The target is the acyl carrier protein of a Clostridiales bacterium.

Target sequence: MLDKITKVIRDYKEDPDIVITKDTTFAELELDSLATVELVMNLEDELGITIELDQNIKTVGDLIKILEK

Starting antibody Fv, numbered sequentially along each chain: VH: QVQLQESGPGLVKPSETLSLTCTVSGGLISSGYIYLGWIRQPPGKGLEWIGSIDHTGSTAYNPSLKSRVTISVDTSKNQFSLKMNSMTAADTAVYYCARRHYRVVIIDGRRVYVSRAYWGQGTLVTVSS VL: QSALTQPPSVSGAPGQRVAISCTGSSAYIGDDNEIHWYQQLPRTAPKLLIYGNARRRSGVPDRFSGSQSGTSASLVITGLQPEDEADYFCQSIGENLLVSVFGTGTKVTVL

Here is the predicted structure of the unmutated complex.
């Protein structure tokens, strides 16, 4: 799951060298709420799933927890 | 990446029924945030919305076409379809399928809408005897 | 008549500013609707430029801008480039997200 999210983030940021861990915050990636929703929409398309944005999400690890429920 | 591809006959005889299918790859079509549509464009003319369908099967149609149009979805194949009865020469056009991805975000206490649209390449349908 | 009216054509020299209007009744342009703008290059599918009246899609140059006031919306292209020569369509999306209406279209010619 982390590898897939990393690919989507690298594509969104247009930076193939970004290092992503579970502790990486969306703020570190300079993603405001709008950019975070756009990233989630990209993930939904890549993974073929629906992601509910009704939880407080700060880190990539928070997103992984939602995806693995 | 989300991609859409129209498929179906390029030639239809007058009074016959057009049947087109749109295959979606790289993204779901069965989500409360996804709206699927058909749009056509007569050669050299503007875009005309035909109709749309959502994940529940709810539809809306262009009132001028409603009596002869049916849109359906097959989530197991990640496809959606258009049927249009009683074709005439006036229905000759490029037919596009489209997938709109729509979300609502709250930024600083204000609702902000995020929308994306992906279109197929289009398929020319000619109505001729 | 079409519910959303655009000028059939506008033109400008490279570097100039052109504006494309999209006008209609309050049923199609107003507080309950969002206007999207599409660019259609010859023999290609339309590409979304602007959504939600004024928001640029990722990858769209900032010389493209959208706005809405009253029953009118506008797409403005500053610093006009030869590759901007295309057809441009507005689209109205209302409270019923299933319903869509397109404008009559505008051909932009770069002189």
């Amino acid at each position: 799951m982390l590898d897939k999210i990393t690919k989507v983030i690298r594509d969104y940021k247009e930076d193939p060298d970004i290092v992503i861990t579970k502790d990486t915050t969306f703020a570190e990636l300079e993603l405001d709420s709008l950019a975070t929703v756009e990233l989630v929409m990209n993930l939904e398309d890549e993974l073929g799933i629906t992601i509910e944005l009704d939880q407080n999400i700060k880190t990539v690890g928070d997103l992984i927890k939602i995806l693995e429920k | 990446q989300v991609q859409l591809q129209e498929s179906g006959p390029g030639l239809v005889k007058p009074s016959e029924t057009l049947s087109l299918t749109c295959t979606v790859s790289g993204g779901l079509i069965s989500s409360g945030y996804i709206y699927l549509g058909w749009i056509r464009q007569p050669p050299g003319k503007g875009l005309e919305w035909i109709g749309s369908i959502d994940h529940t099967g709810s539809t809306a149609y262009n009132p001028s076409l409603k009596s002869r149009v049916t849109i359906s979805v097959d989530t197991s194949k990640n496809q959606f379809s258009l049927k249009m009865n009683s074709m005439t020469a006036a229905d000759t056009a490029v037919y596009y399928c489209a997938r709109r991805h729509y979300r609502v975000v709250i930024i600083d206490g204000r609702r902000v809408y995020v929308s994306r649209a992906y279109w197929g390449q289009g398929t020319l349908v000619t109505v001729s005897s | 008549q079409s519910a959303l009216t655009q000028p059939p054509s506008v033109s400008g020299a490279p570097g100039q500013r052109v504006a494309i209007s999209c006008t209609g009744s309050s049923a199609y342009i107003g507080d309950d609707n969002e206007i999207h703008w599409y660019q259609q290059l010859p023999r290609t599918a339309p590409k979304l430029l602007i959504y939600g009246n004024a928001r640029r899609r990722s990858g769209v140059p900032d010389r493209f801008s959208g706005s809405q006031s009253g029953t009118s919306a506008s797409l403005v292209i500053t610093g006009l480039q030869p590759e901007d020569e295309a057809d441009y369509f507005c689209q109205s999306i209302g409270e019923n997200l299933l319903v869509s209406v397109f404008g009559t279209g505008t051909k932009v010619t770069v002189l």

All structures and effects described here come from a prediction model and may not reflect real binding.

The first variant is VH R103F, in CDR-H3. The arginine lies against target M41 and L53, forms a salt bridge with E44 and hydrogen-bonds to the backbone of I51. Predicted affinity following R103F turns out lower, and the starting design remains the parent sequence. The model cannot place this variant reliably. Phenylalanine keeps a nonpolar surface but can make neither polar interaction, which probably explains the drop.

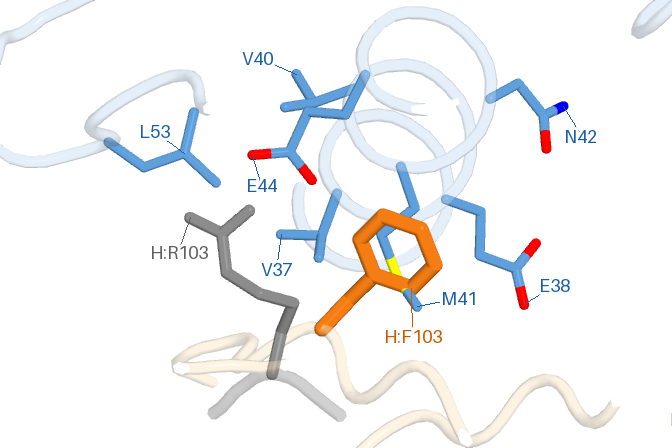
VH R103F laid onto the parent's pose near target M41, E44 and L53, with the old side chain gray, the new one orange and target residues blue. The close-ups each come from a single predicted structure, whose polar contacts are dashed; the text follows the consensus of the predictions, so the two can differ.

VH R103Y replaces the same arginine, and its links to target E44 and I51, with tyrosine. Taken alone, this variant is expected to bind less tightly than the parent sequence, so R103 stays. Again no dependable pose emerges. A hydroxyl on the ring seems a poor substitute for a flexible, positively charged side chain that reaches both a carboxylate and the backbone.

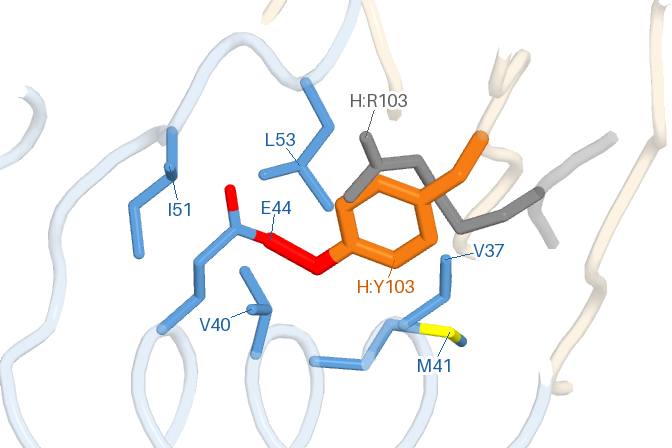
VH R103Y with target M41, E44, I51 and L53.

VH G26S adds a small side chain in CDR-H1, where the glycine only grazes target D45 and E46. Scoring G26S suggests unchanged binding in the model, and it is not kept. The serine hydrogen-bonds to the backbone of target D45, while VH R116 stops resting on target E38. The gain and the loss may offset each other.

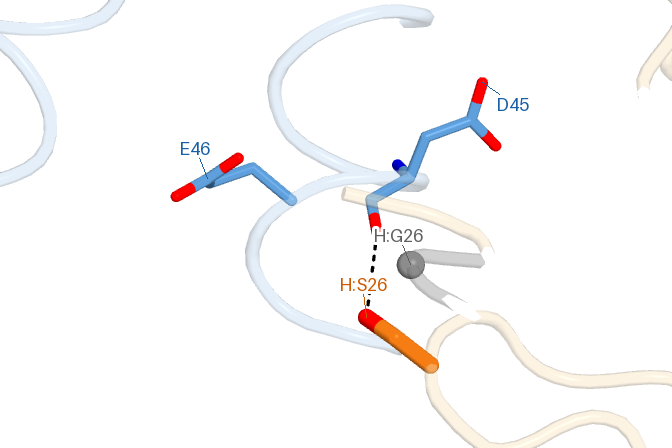
VH G26S with target D45 and E46.

VH L28N puts a polar residue in place of a CDR-H1 leucine that rests on the target loop at G48 and I49. Computed affinity following L28N is about the same, and the parent keeps its leucine. Asparagine holds on to target G48 but not I49, so the I49 contact appears to contribute little.

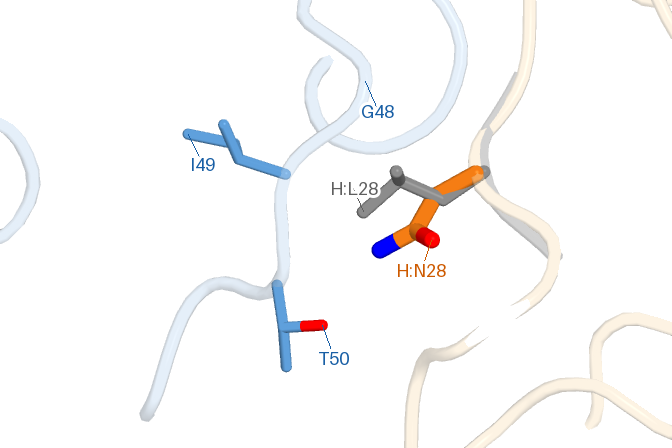
VH L28N with target G48, I49 and T50.

VH R116K alters a CDR-H3 arginine that lies against target E38 and M41 and hydrogen-bonds to N42 and the backbone of E38. On its own, this variant is predicted to bind more tightly, and it becomes the parent sequence. Lysine gives up target E38, keeps M41 and N42, and adds a salt bridge with D45. The shorter side chain probably places its charge where this acidic helix can pair with it better.

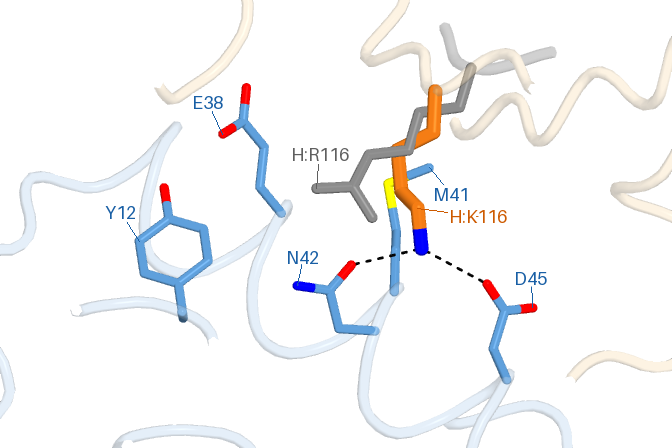
VH R116K with target E38, M41, N42 and D45.

VH I107V trims a CDR-H3 isoleucine that touches target L34. Scoring I107V points to unchanged predicted binding, so it is not carried forward. Valine still reaches target L34, VH V105 now meets that residue too, and VL R55 gains a salt bridge with target E38. The smaller side chain seems sufficient, although the added contacts bring no evident benefit.

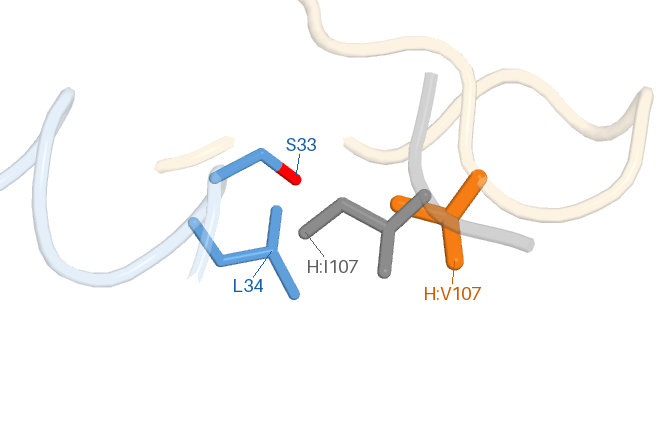
VH I107V with target S33 and L34, the old binder laid onto the new pose.

VH V114W enlarges a CDR-H3 valine that sits against target V37, E38 and M41. Modelled affinity following V114W comes out lower, and the valine stays. No reliable placement is found for the variant. The likely cause is size, since an indole ring may not fit where the loop lies close against the target helix.

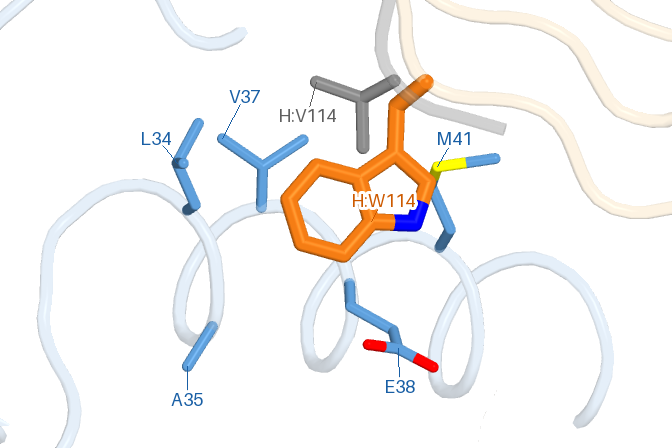
VH V114W with target L34, V37, E38 and M41.

VH G26H+R99G changes two residues near target D45: the CDR-H1 glycine brushes it, and the CDR-H3 arginine forms a salt bridge with it. By prediction, this variant may well bind less tightly than the parent sequence, and it is dropped. Neither new residue keeps a stable contact with the target, and VH H101 loses its hydrogen bond to target E44. Removing a positive charge from this acidic patch is a plausible cause, but neither substitution is tested alone.

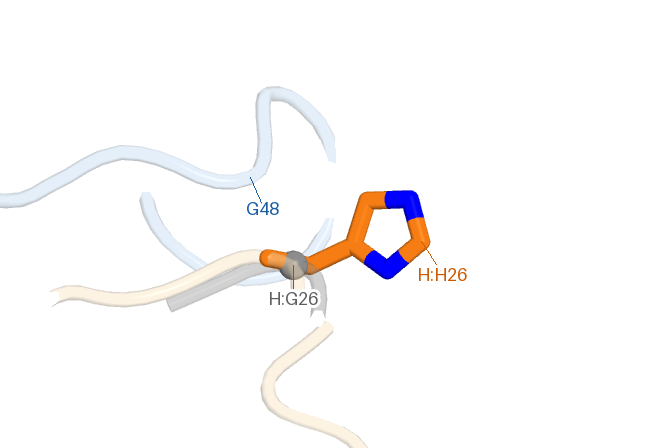
VH G26H with target G48, the old binder laid onto the new pose.

VH R103S + VL Y51W involves both chains. The arginine engages target M41, E44, I51 and L53, and the framework tyrosine hydrogen-bonds to target E38. Scoring the pair suggests far poorer binding in the model, and neither substitution is kept. The pose is too uncertain to assign new contacts. Loss of the arginine fits the other results at VH 103, though the bulky tryptophan may share the responsibility.

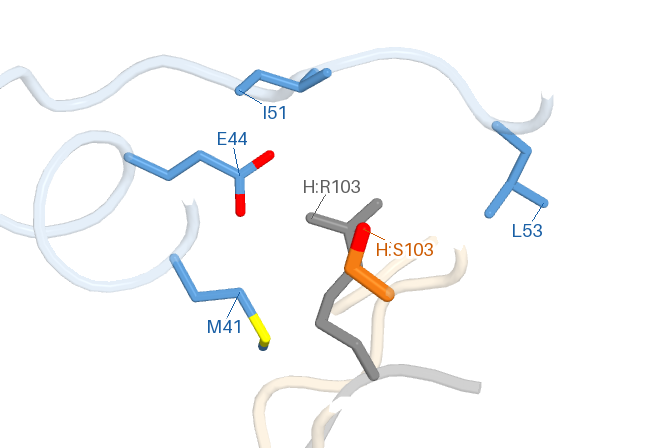
VH R103S with target M41, E44, I51 and L53.

VH V114L lengthens by one carbon the valine that meets target V37, E38 and M41. Expected affinity following V114L is essentially unchanged, and the parent sequence stands. Leucine retains target V37 and M41 and trades E38 for L34. Set beside the tryptophan result, this suggests room for a modest aliphatic side chain but not for a large ring.

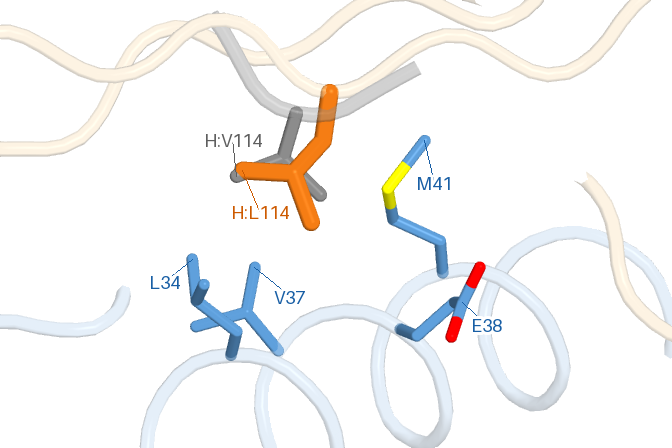
VH V114L with target L34, V37, E38 and M41.

VH Y33K replaces a CDR-H1 tyrosine that leans on target T50. Taken alone, the variant is predicted to bind about as tightly as the parent sequence, and it is not adopted. Lysine makes only a glancing contact with target T50, so the ring's packing there is probably a minor part of the interface.

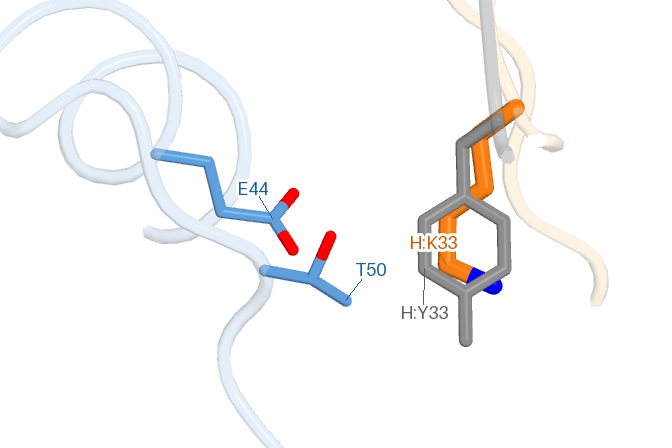
VH Y33K with target E44 and T50.

VH G26R+G32P replaces two CDR-H1 glycines, of which G26 just reaches target D45 and G32 has no lasting target contact. Scoring G26R+G32P suggests better predicted binding, and both join R116K in the parent sequence. The arginine forms a salt bridge with target E46, the proline still has no stable partner, and VH V105 loses its packing against target V37. The new charge pair may help, and proline may stiffen the loop, but their contributions cannot be separated.

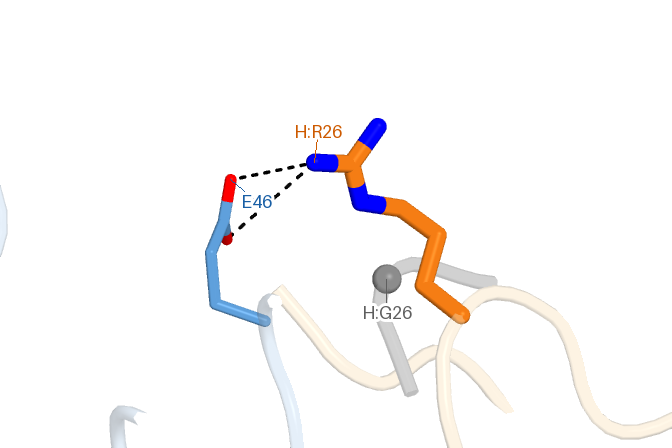
VH G26R with target E46.

VH L28N+I107H changes the leucine on target G48 and I49 together with the CDR-H3 isoleucine, which in this parent only skims target S33 and V37. Predicted affinity following the pair turns out about the same, and neither is retained. Asparagine again touches only target G48, histidine settles against L34, and VH V105 regains target V37. Both substituted positions appear to tolerate a more polar side chain.

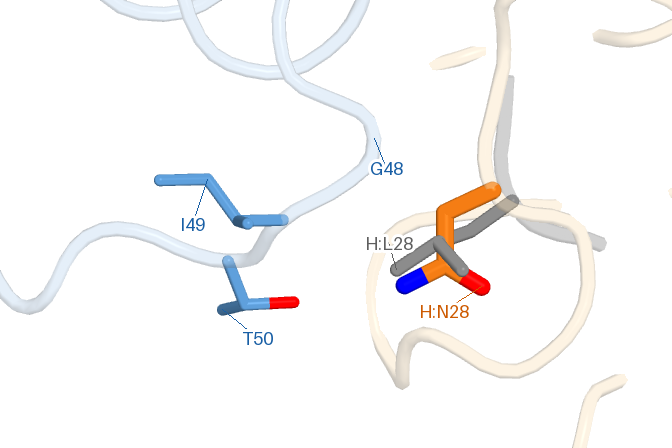
VH L28N with target G48, I49 and T50.

VH Y102I replaces a CDR-H3 tyrosine that has only marginal contact with target M41. On its own, this variant is predicted to bind far more tightly, and it becomes the parent sequence. Isoleucine touches target M41 just as lightly, so its own contacts do not explain the gain. Elsewhere, VH V105 packs against target V37, VL Y51 packs against target E38, and VL R55 forms a salt bridge with target D32, while the bridge from VH R26 to target E46 disappears. The β-branched residue may adjust the shape of CDR-H3 and seat both chains better.

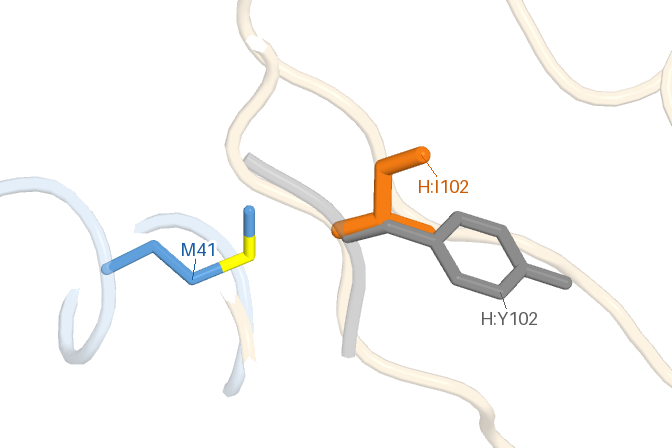
VH Y102I with target M41.

VL Y51F+R55H alters the framework tyrosine, which packs against and hydrogen-bonds to target E38, and the CDR-L2 arginine, which forms salt bridges with target D32 and E38 and touches L34. Scoring the pair suggests unchanged computed binding, and the parent sequence stays as it is. Phenylalanine lies against target L34 and E38, histidine against L34, and VH V112 loses its contact with L34. The lost polar interactions may be worth little, or the new packing may compensate for them.

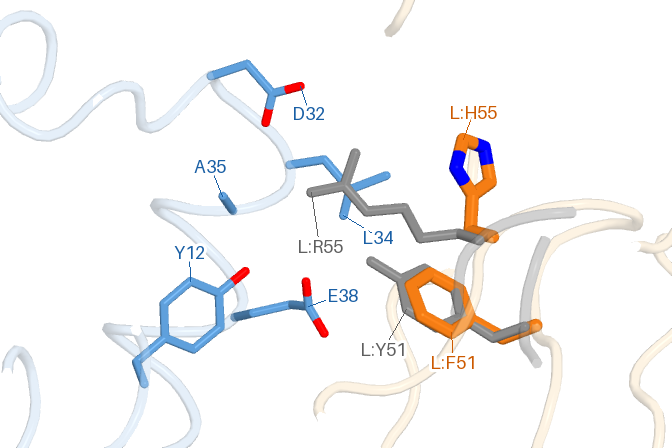
VL Y51F+R55H with target Y12, D32, L34 and E38.

VH L28Y+V105Y puts tyrosines in place of the CDR-H1 leucine on target G48 and I49 and the CDR-H3 valine on target L34 and V37. Modelled affinity following the pair turns out lower, and it is not kept. VH Y28 spreads over target E44, D45, G48 and I49 and hydrogen-bonds to the I49 backbone, and VH Y33 gains a hydrogen bond to target E52. VH Y105 keeps target V37, but both it and VH I107 lose target L34. Poorer packing around L34 may outweigh the added contacts, although the result cannot be assigned to either tyrosine alone.

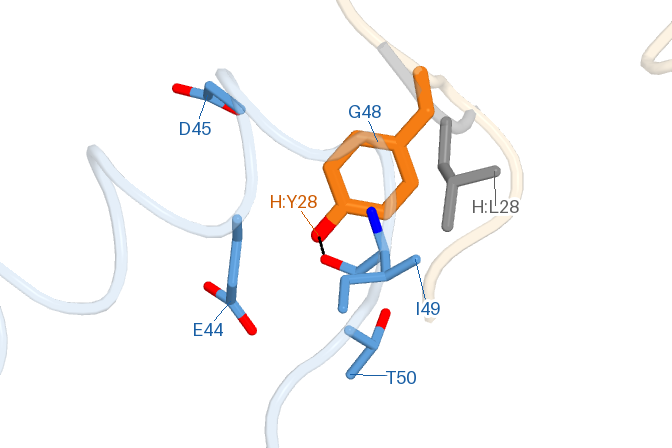
VH L28Y with target E44, D45, G48 and I49.

The best design overall carries VH G26R+G32P+Y102I+R116K and an unchanged VL. It is predicted to bind far better than the starting design, though the model is only moderately sure of its interface.

Final sequence: VH: QVQLQESGPGLVKPSETLSLTCTVSRGLISSPYIYLGWIRQPPGKGLEWIGSIDHTGSTAYNPSLKSRVTISVDTSKNQFSLKMNSMTAADTAVYYCARRHIRVVIIDGRRVYVSKAYWGQGTLVTVSS VL: QSALTQPPSVSGAPGQRVAISCTGSSAYIGDDNEIHWYQQLPRTAPKLLIYGNARRRSGVPDRFSGSQSGTSASLVITGLQPEDEADYFCQSIGENLLVSVFGTGTKVTVL

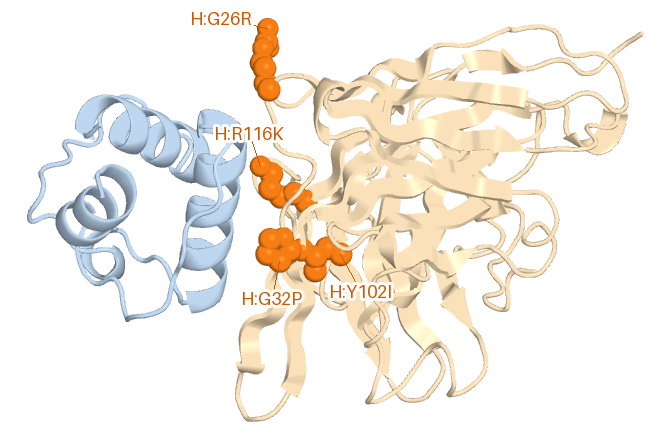
The whole final complex, with the target pale blue, the binder pale orange and the side chains that differ from the start as orange spheres.

The predictions favor a binder that brings positive charge to the target's acidic helix while covering the nonpolar residues along it, mostly with CDR-H3. Arginine is preferred at VH 103, where it pairs with target E44 and bonds to the I51 backbone. Lysine does better than arginine at VH 116 and joins VH R99 at target D45, while VH H101 hydrogen-bonds to both E44 and D45. Compact aliphatic residues at VH 105, 107, 112 and 114 cover target L34, V37 and M41. Isoleucine is strongly favored over tyrosine at VH 102 despite little direct contact, and VH R26 and P32 are favored as a pair.

The model is more permissive elsewhere, accepting asparagine at VH 28, lysine at VH 33, valine or histidine at VH 107, leucine at VH 114 and the VL Y51F+R55H pair. It argues against replacing VH R103, placing tryptophan at VH 114, and the combinations VH G26H+R99G and VH L28Y+V105Y.